# Mutating a nanobody against a bacterial DUF433 protein

The target was a bacterial DUF433 domain-containing protein.

Target sequence: MLGKIINIDPEILGGTPVFSGTRVPVKNLFDYLEAGKSIDMFIEDFDTINKKQILQLLELTNKLLLTSTQILNENFA

Starting nanobody, numbered sequentially along the chain: QVQLVESGGGLVQAGGSLRLSCAASGSTVSTYAMGWYRQAPGKQRELVAVIYTGGATHYADSVEGRSTISSDNAKNTVYLQLSSLKPEDTAVYYCNAWDKDSIKPSSEYDYWGQGTQVTVSS

Modelled complex:
Amino acid sequence: MLGKIINIDPEILGGTPVFSGTRVPVKNLFDYLEAGKSIDMFIEDFDTINKKQILQLLELTNKLLLTSTQILNENFA
Amino acid sequence: QVQLVESGGGLVQAGGSLRLSCAASGSTVSTYAMGWYRQAPGKQRELVAVIYTGGATHYADSVEGRSTISSDNAKNTVYLQLSSLKPEDTAVYYCNAWDKDSIKPSSEYDYWGQGTQVTVSS
Repeated sequence: MLGKIINIDPEILGGTPVFSGTRVPVKNLFDYLEAGKSIDMFIEDFDTINKKQILQLLELTNKLLLTSTQILNENFA
Repeated sequence: QVQLVESGGGLVQAGGSLRLSCAASGSTVSTYAMGWYRQAPGKQRELVAVIYTGGATHYADSVEGRSTISSDNAKNTVYLQLSSLKPEDTAVYYCNAWDKDSIKPSSEYDYWGQGTQVTVSS
């Protein structure tokens, strides 16, 4: 369930998706990774988030990406 | 205990720029996330920008590309640079700080300044 990993609440950063239990945007993880920074650097700066939460998010992201790609390939030839 | 004082608001013509400052005093500014919210008459307070202790930032869609949030830890001050201002940006701008363990904005768990008025004329 996405609600155990990601929280979307209009009262929290205007509805920006955050890691559940925090006010830390999920996007900030990807900003770090895209800048070449490690998961450990991210956790050092956002110490309310642990490595397990990040790995769970990445696993979910991977599954969603692969599923979406499969659907698109099957519907467009 | 954290006390926040905003400054730098005023009247500016559309297309202009302003730099807002939020001076913090108290025991633990560097352990908090800090941000800017704004409230126009008759509207709900809305997020503008956030900066975290590690320097990461987040911007509301309405100001992305037109604003920059930054910090000067030596002065315990956070800045919001607004550019390409529009009449819709007219609001009272509030500085806000919160404990990194706080999940939701709250008058009991967040610190808020008194606000600074920004008025953008056409």

All structures here were modeled, so every effect on binding is a prediction rather than a measurement.

## 1. Y52→L and T57→S

The first mutant changed two residues in the binder's CDR2 loop. Y52 hydrogen-bonded to the backbone of target R23 and lay against P25 and F46, while binder T57 only grazed target N28. With Y52→L and T57→S, the target was predicted to be held far more weakly than by the parent, the best design so far.

The mutant had no reliable bound arrangement. Leucine lacks tyrosine's ring and hydroxyl, a plausible cause, though T57→S may have contributed.

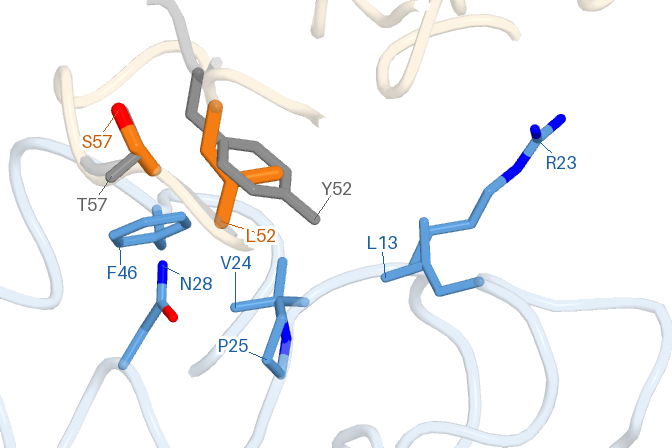
Y52→L and T57→S overlaid on the parent's pose, with old side chains gray, new ones orange, and target residues including R23, P25, N28 and F46 blue. Here and below, any dashes link polar atoms that lie close in one sampled model; the text follows the consensus of the predictions, so the two can differ.

## 2. Y52→P and A56→V

Binder Y52 and A56 both rested against target F46. After Y52→P and A56→V, the binder was expected to hold on far more loosely than the parent.

Its placement on the target was uncertain. Proline removes the aromatic ring and constrains the backbone, and valine adds bulk, so either mutation could have spoiled the fit.

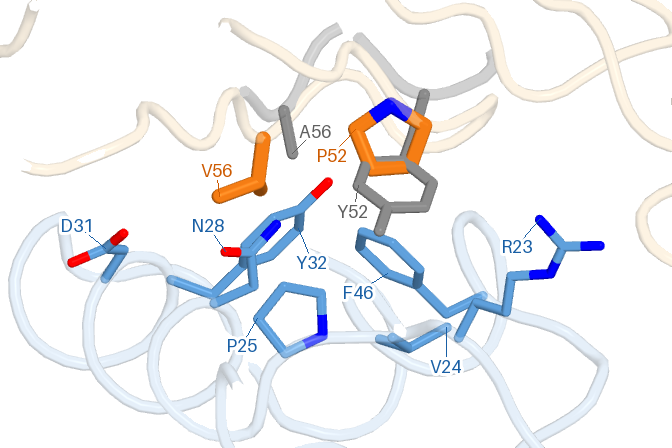
Y52→P and A56→V superimposed on the parent's pose, near target R23, P25 and F46.

## 3. W98→E and P105→S

In the binder's CDR3 loop, W98 lay against target L13 and R23, and P105 against target E11 and R23. The prediction for W98→E with P105→S was much looser binding than the parent's.

No convincing complex emerged. Glutamate could in principle pair with arginine, but these polar replacements probably gave up too much nonpolar surface around R23.

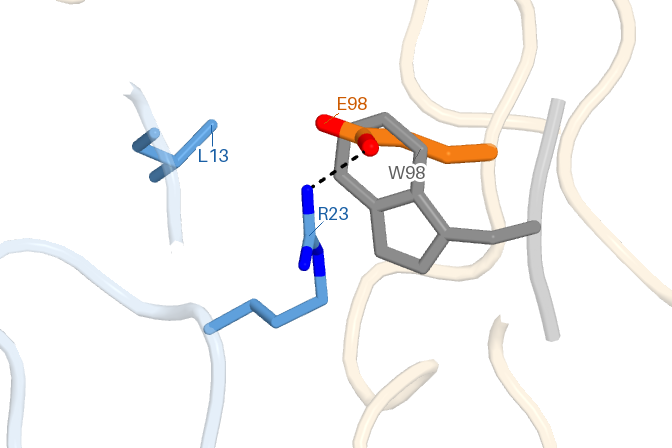
W98→E with target L13 and R23.

## 4. D110→N

Binder D110, also in CDR3, formed a salt bridge with target R23. Adopting D110→N was predicted to weaken the hold on the target greatly.

The mutant could not be placed with confidence. Asparagine is nearly the same size as aspartate but neutral, which suggests that the negative charge was what mattered.

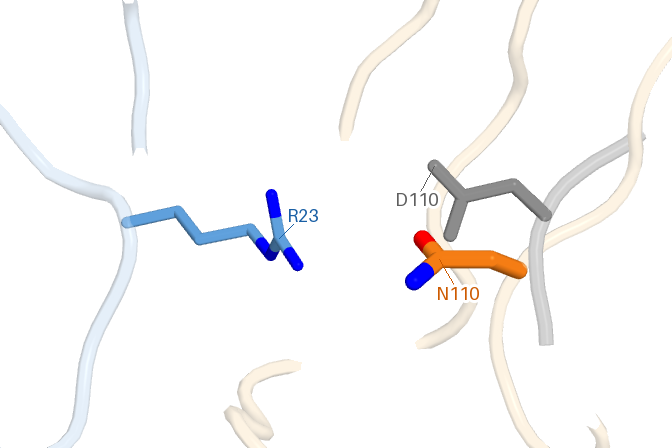
D110→N beside target R23.

## 5. Y52→V

This mutant changed only the binder tyrosine that met target R23, P25 and F46. After Y52→V, the computed grip was far looser than the parent's.

No dependable pose was found. With no second mutation involved, the loss belonged to position 52, where valine probably could not cover the same surface and had no hydroxyl to offer.

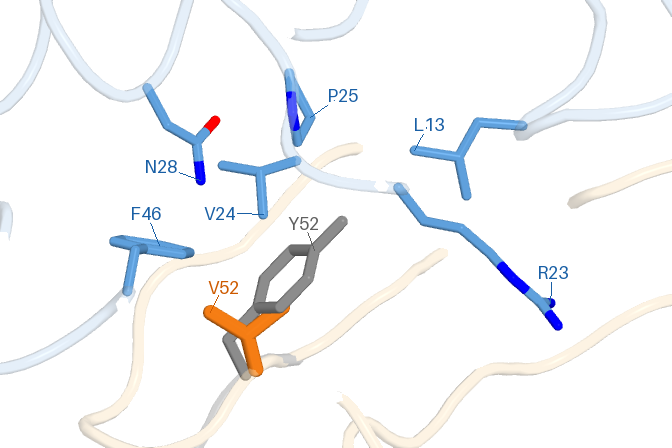
Y52→V laid onto the parent's pose, with target R23, V24, P25 and F46.

## 6. Y52→S

Binder Y52 reached the backbone of target R23, and Y52→S put a hydroxyl on a much shorter side chain. The predicted binding came out far looser than the parent's.

The bound geometry was again unresolved. Serine's hydroxyl probably fell short of R23, and no ring remained to cover P25 and F46.

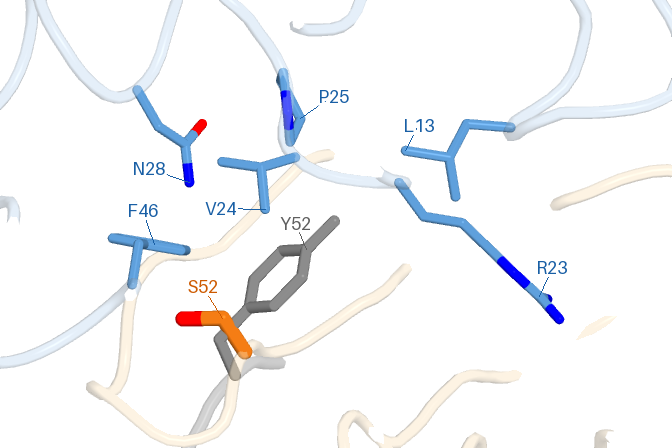
Y52→S overlaid on the parent's pose, among target R23, P25 and F46.

## 7. Y52→H and K104→R

Y52→H placed a smaller ring where tyrosine had met target P25 and F46. K104→R changed a binder residue that hydrogen-bonded to target R23 through its backbone. With both in place, the target was expected to be held far more weakly.

There was no trustworthy complex to inspect. Arginine can offer the same backbone bond as lysine, so the shorter, more polar histidine was the likelier cause, though it was not tested alone.

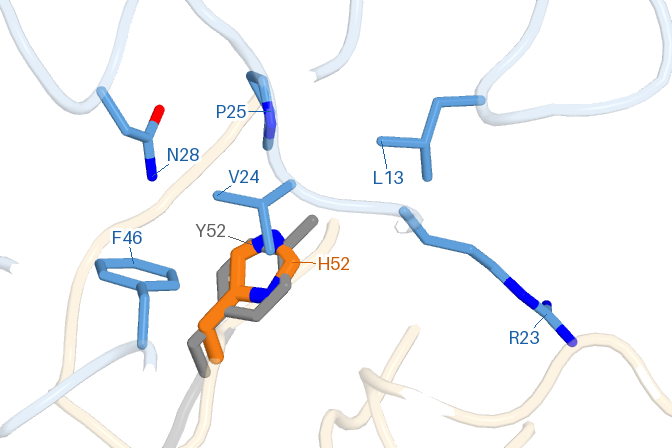
Y52→H set onto the parent's pose, near target R23, P25 and F46.

## 8. D110→Y

Here tyrosine replaced the binder aspartate that paired with target R23. After D110→Y, the modeled hold was much looser than the parent's.

No clear binding mode appeared. As with asparagine, a neutral side chain seemed unable to substitute for the salt bridge. The starting design remained the parent.

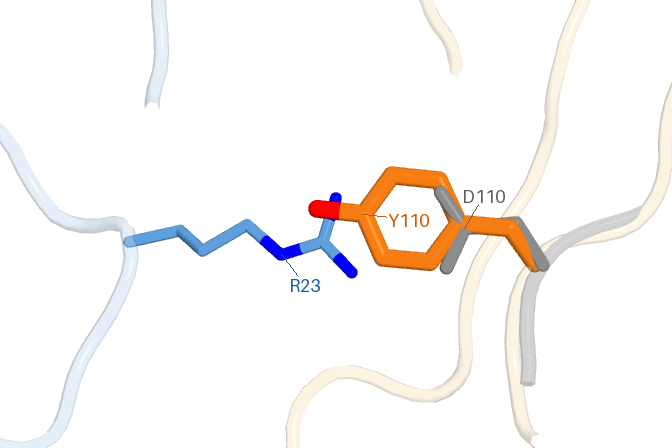
D110→Y superimposed on the parent's pose, beside target R23.

## 9. G54→P and I103→W

Binder G54 only brushed target D45. Binder I103 lay against target G21 and hydrogen-bonded to R23 through its own backbone. The prediction for G54→P with I103→W was tighter binding, and this mutant became the parent.

W103 kept the backbone bond and spread across target I12, G21 and T22, while P54 made no lasting contact. Binder A56 picked up target D45, binder H58 traded target T16 for K27 and N28, and binder K100 lost its salt bridge to target D47. Tryptophan's broad face may have helped, as may a loop stiffened by proline, but their effects were not separated.

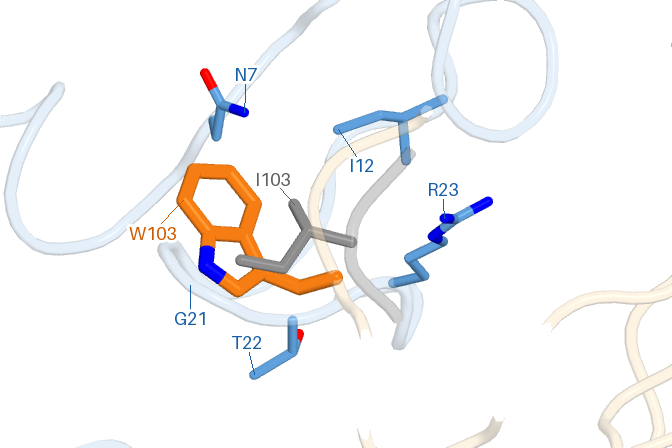
I103→W with target I12, G21, T22 and R23.

## 10. H58→F

In CDR2, binder H58 now touched target P25 and K27 and hydrogen-bonded to N28. With H58→F, the target was predicted to be held more tightly, and the mutation was carried forward.

F58 gave up the hydrogen bond, kept P25 and K27, and added T16. Proline's ring, threonine's methyl group and lysine's carbon chain all offer nonpolar surface, which probably suited phenylalanine better than histidine.

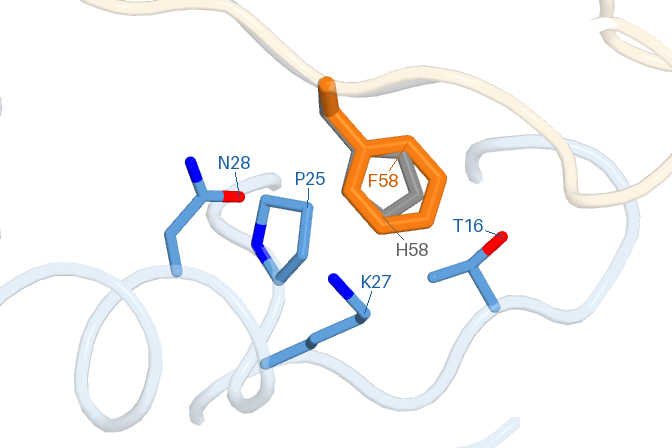
H58→F among target T16, P25, K27 and N28.

## 11. F58→H and K104→Y

Binder F58 covered target T16, P25 and K27, and the backbone of binder K104 bonded to target R23. After F58→H and K104→Y, the binder was expected to hold on more loosely than the parent, so neither was kept.

H58 touched only P25. Y104 retained the backbone bond and reached target E11 and I12, but binder W103 lost its bond to R23. The result fit a preference for phenylalanine at 58, although Y104 may have shared the blame.

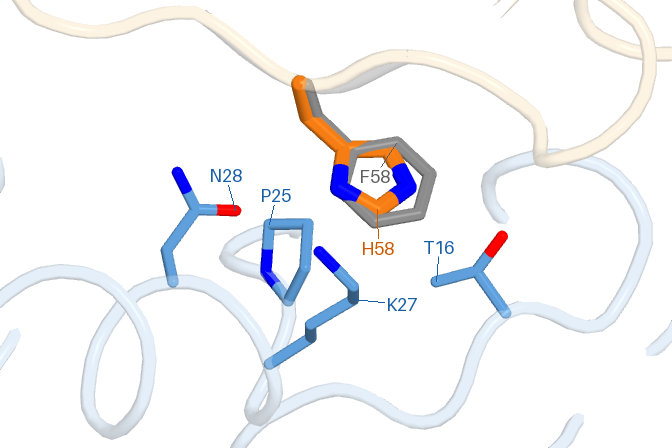
F58→H with target T16, P25, K27 and N28.

## 12. Y52→W and A56→I

In this parent, Y52 bonded to the backbone of target R23 and nestled against R23, V24, P25 and F46. Binder A56 met target D45 and F46. Y52→W with A56→I was computed to bind far more loosely, and the parent stayed.

I56 kept alanine's partners, but W52 retained only P25 and F46. Binder S102 and W103 also lost hydrogen bonds to R23. Tryptophan lacks tyrosine's hydroxyl, and the combined bulk may have pushed the binder out of position.

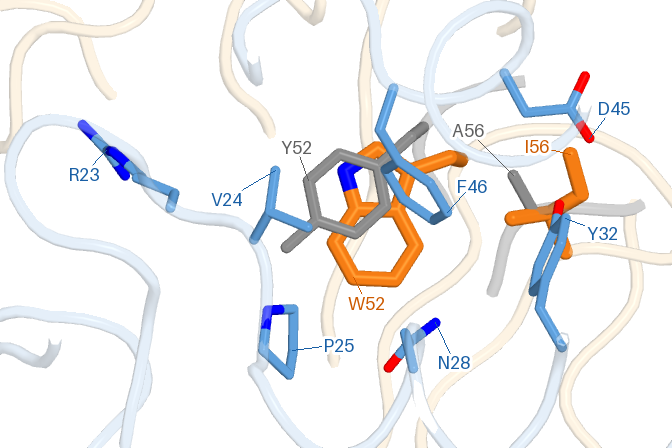
Y52→W and A56→I near target R23, P25, D45 and F46.

## 13. D101→Y and P105→K

Binder D101 barely reached target T48, while binder P105 sat against target E11, I12 and R23. Adopting D101→Y and P105→K was predicted to tighten the hold on the target, giving a new parent.

Y101 hydrogen-bonded to target D47 and lay against D47 and T48. K105 touched target G21, the backbones of binder K105 and S106 bonded to R23, and binder S107 bonded to the backbone of E11. In exchange, binder S102 let go of R23, and W103 of I12.

Tyrosine may have relieved repulsion near the acidic D47 while adding surface, and removing proline may have let CDR3 rearrange. This mutant alone could not divide the credit.

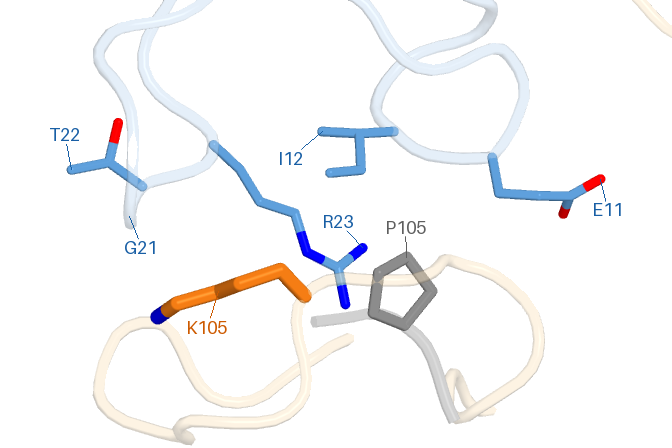
P105→K with target E11, I12, G21 and R23.

## 14. A56→F

The binder's small A56 rested against target D45 and F46. After A56→F, the predicted grip was far looser than the parent's, and alanine stayed.

F56 reached target V24, N28, F42 and F46. Over in CDR3, however, K105 and S106 lost their backbone bonds to target R23, and S107 lost its backbone pairing with target E11. The large ring probably shifted the binder, gaining local contact at the other loop's expense.

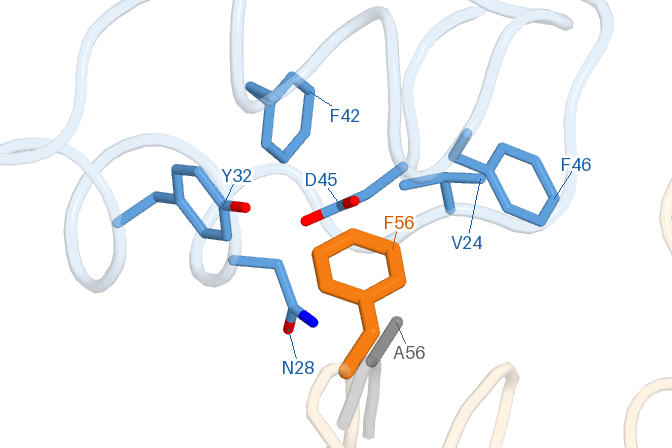
A56→F among target V24, N28, F42 and F46.

## 15. G55→I

Binder G55, in CDR2, made only glancing contact with target Y32. The prediction for G55→I was much looser binding than the parent's, so it was dropped.

I55 touched target D45, and binder W103 and K105 gained some packing, but the same CDR3 backbone bonds disappeared as with A56→F. Glycine permits turns that branched residues resist, so isoleucine may have distorted or crowded the loop.

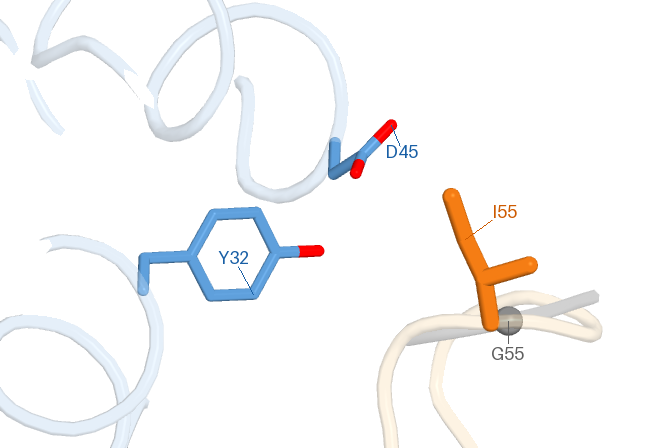
G55→I with target Y32 and D45.

## 16. W98→Y and K100→Q

Binder W98 lay against target L13 and R23, while binder K100 now only skimmed target T48. With W98→Y and K100→Q, the target was expected to be held far more weakly, and neither was retained.

Y98 kept R23 but lost L13, and Q100 remained marginal. Binder Y52 also stopped packing against R23, and A56 left target D45. The smaller ring at 98 was the likelier cause, though losing lysine's charge could also have mattered.

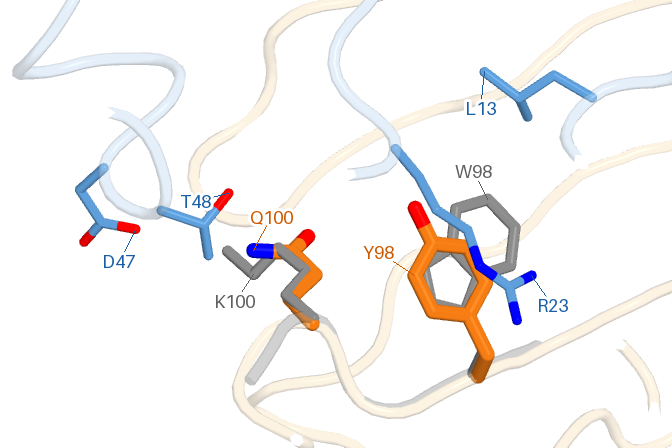
W98→Y and K100→Q with target L13, R23, D47 and T48.

## 17. Y101→S and E108→P

Binder Y101 engaged target D47 and T48, whereas binder E108 hardly met target E11. After Y101→S and E108→P, the modeled hold was looser, leaving the parent unchanged.

S101 lost D47 and only grazed T48, and P108 had no persistent partner. Binder K105 gained a salt bridge to target D9 and W103 added packing, but K105, S106 and S107 lost backbone bonds to the target. Both the missing ring and a proline-constrained loop were plausible causes.

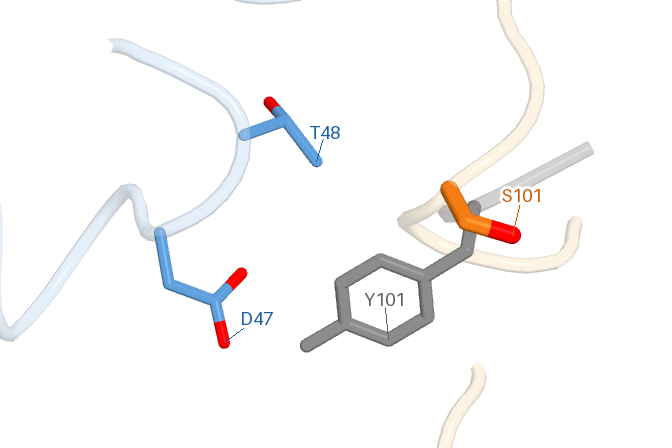
Y101→S beside target D47 and T48.

## What the target wants from a binder

The best design was mutant 13, carrying G54→P, H58→F, D101→Y, I103→W and P105→K. It was predicted to bind far more tightly than the start, with a confidently modeled interface.

Final sequence: QVQLVESGGGLVQAGGSLRLSCAASGSTVSTYAMGWYRQAPGKQRELVAVIYTPGATFYADSVEGRSTISSDNAKNTVYLQLSSLKPEDTAVYYCNAWDKYSWKKSSEYDYWGQGTQVTVSS

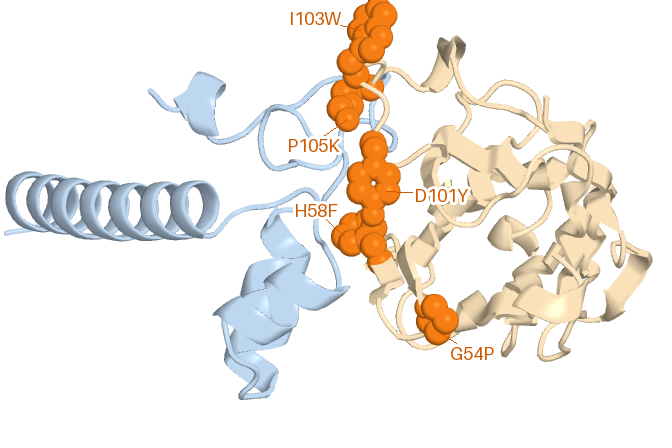
The final complex, with the target pale blue, the binder pale orange, and side chains that differ from the start as orange spheres.

The predictions favored a binder that surrounds target R23. That meant a negative charge at binder position 110, tryptophan at 98 spanning target R23 and L13, and tyrosine at 52 bonding to R23's backbone while covering P25 and F46. The backbone of binder residues 104 to 106 completed the hold on R23, with S107 engaging target E11.

Around that core, they favored nonpolar phenylalanine at 58, against target T16, P25 and K27. Tyrosine at 101 with lysine at 105, and proline at 54 with tryptophan at 103, were also favored, though each gain was seen only as a pair.

They argued against replacing Y52, neutralizing D110, or adding bulk at 55 or 56, and probably against shrinking W98. New contacts did not pay off in the mutants that also lost CDR3 backbone hydrogen bonds without forming others.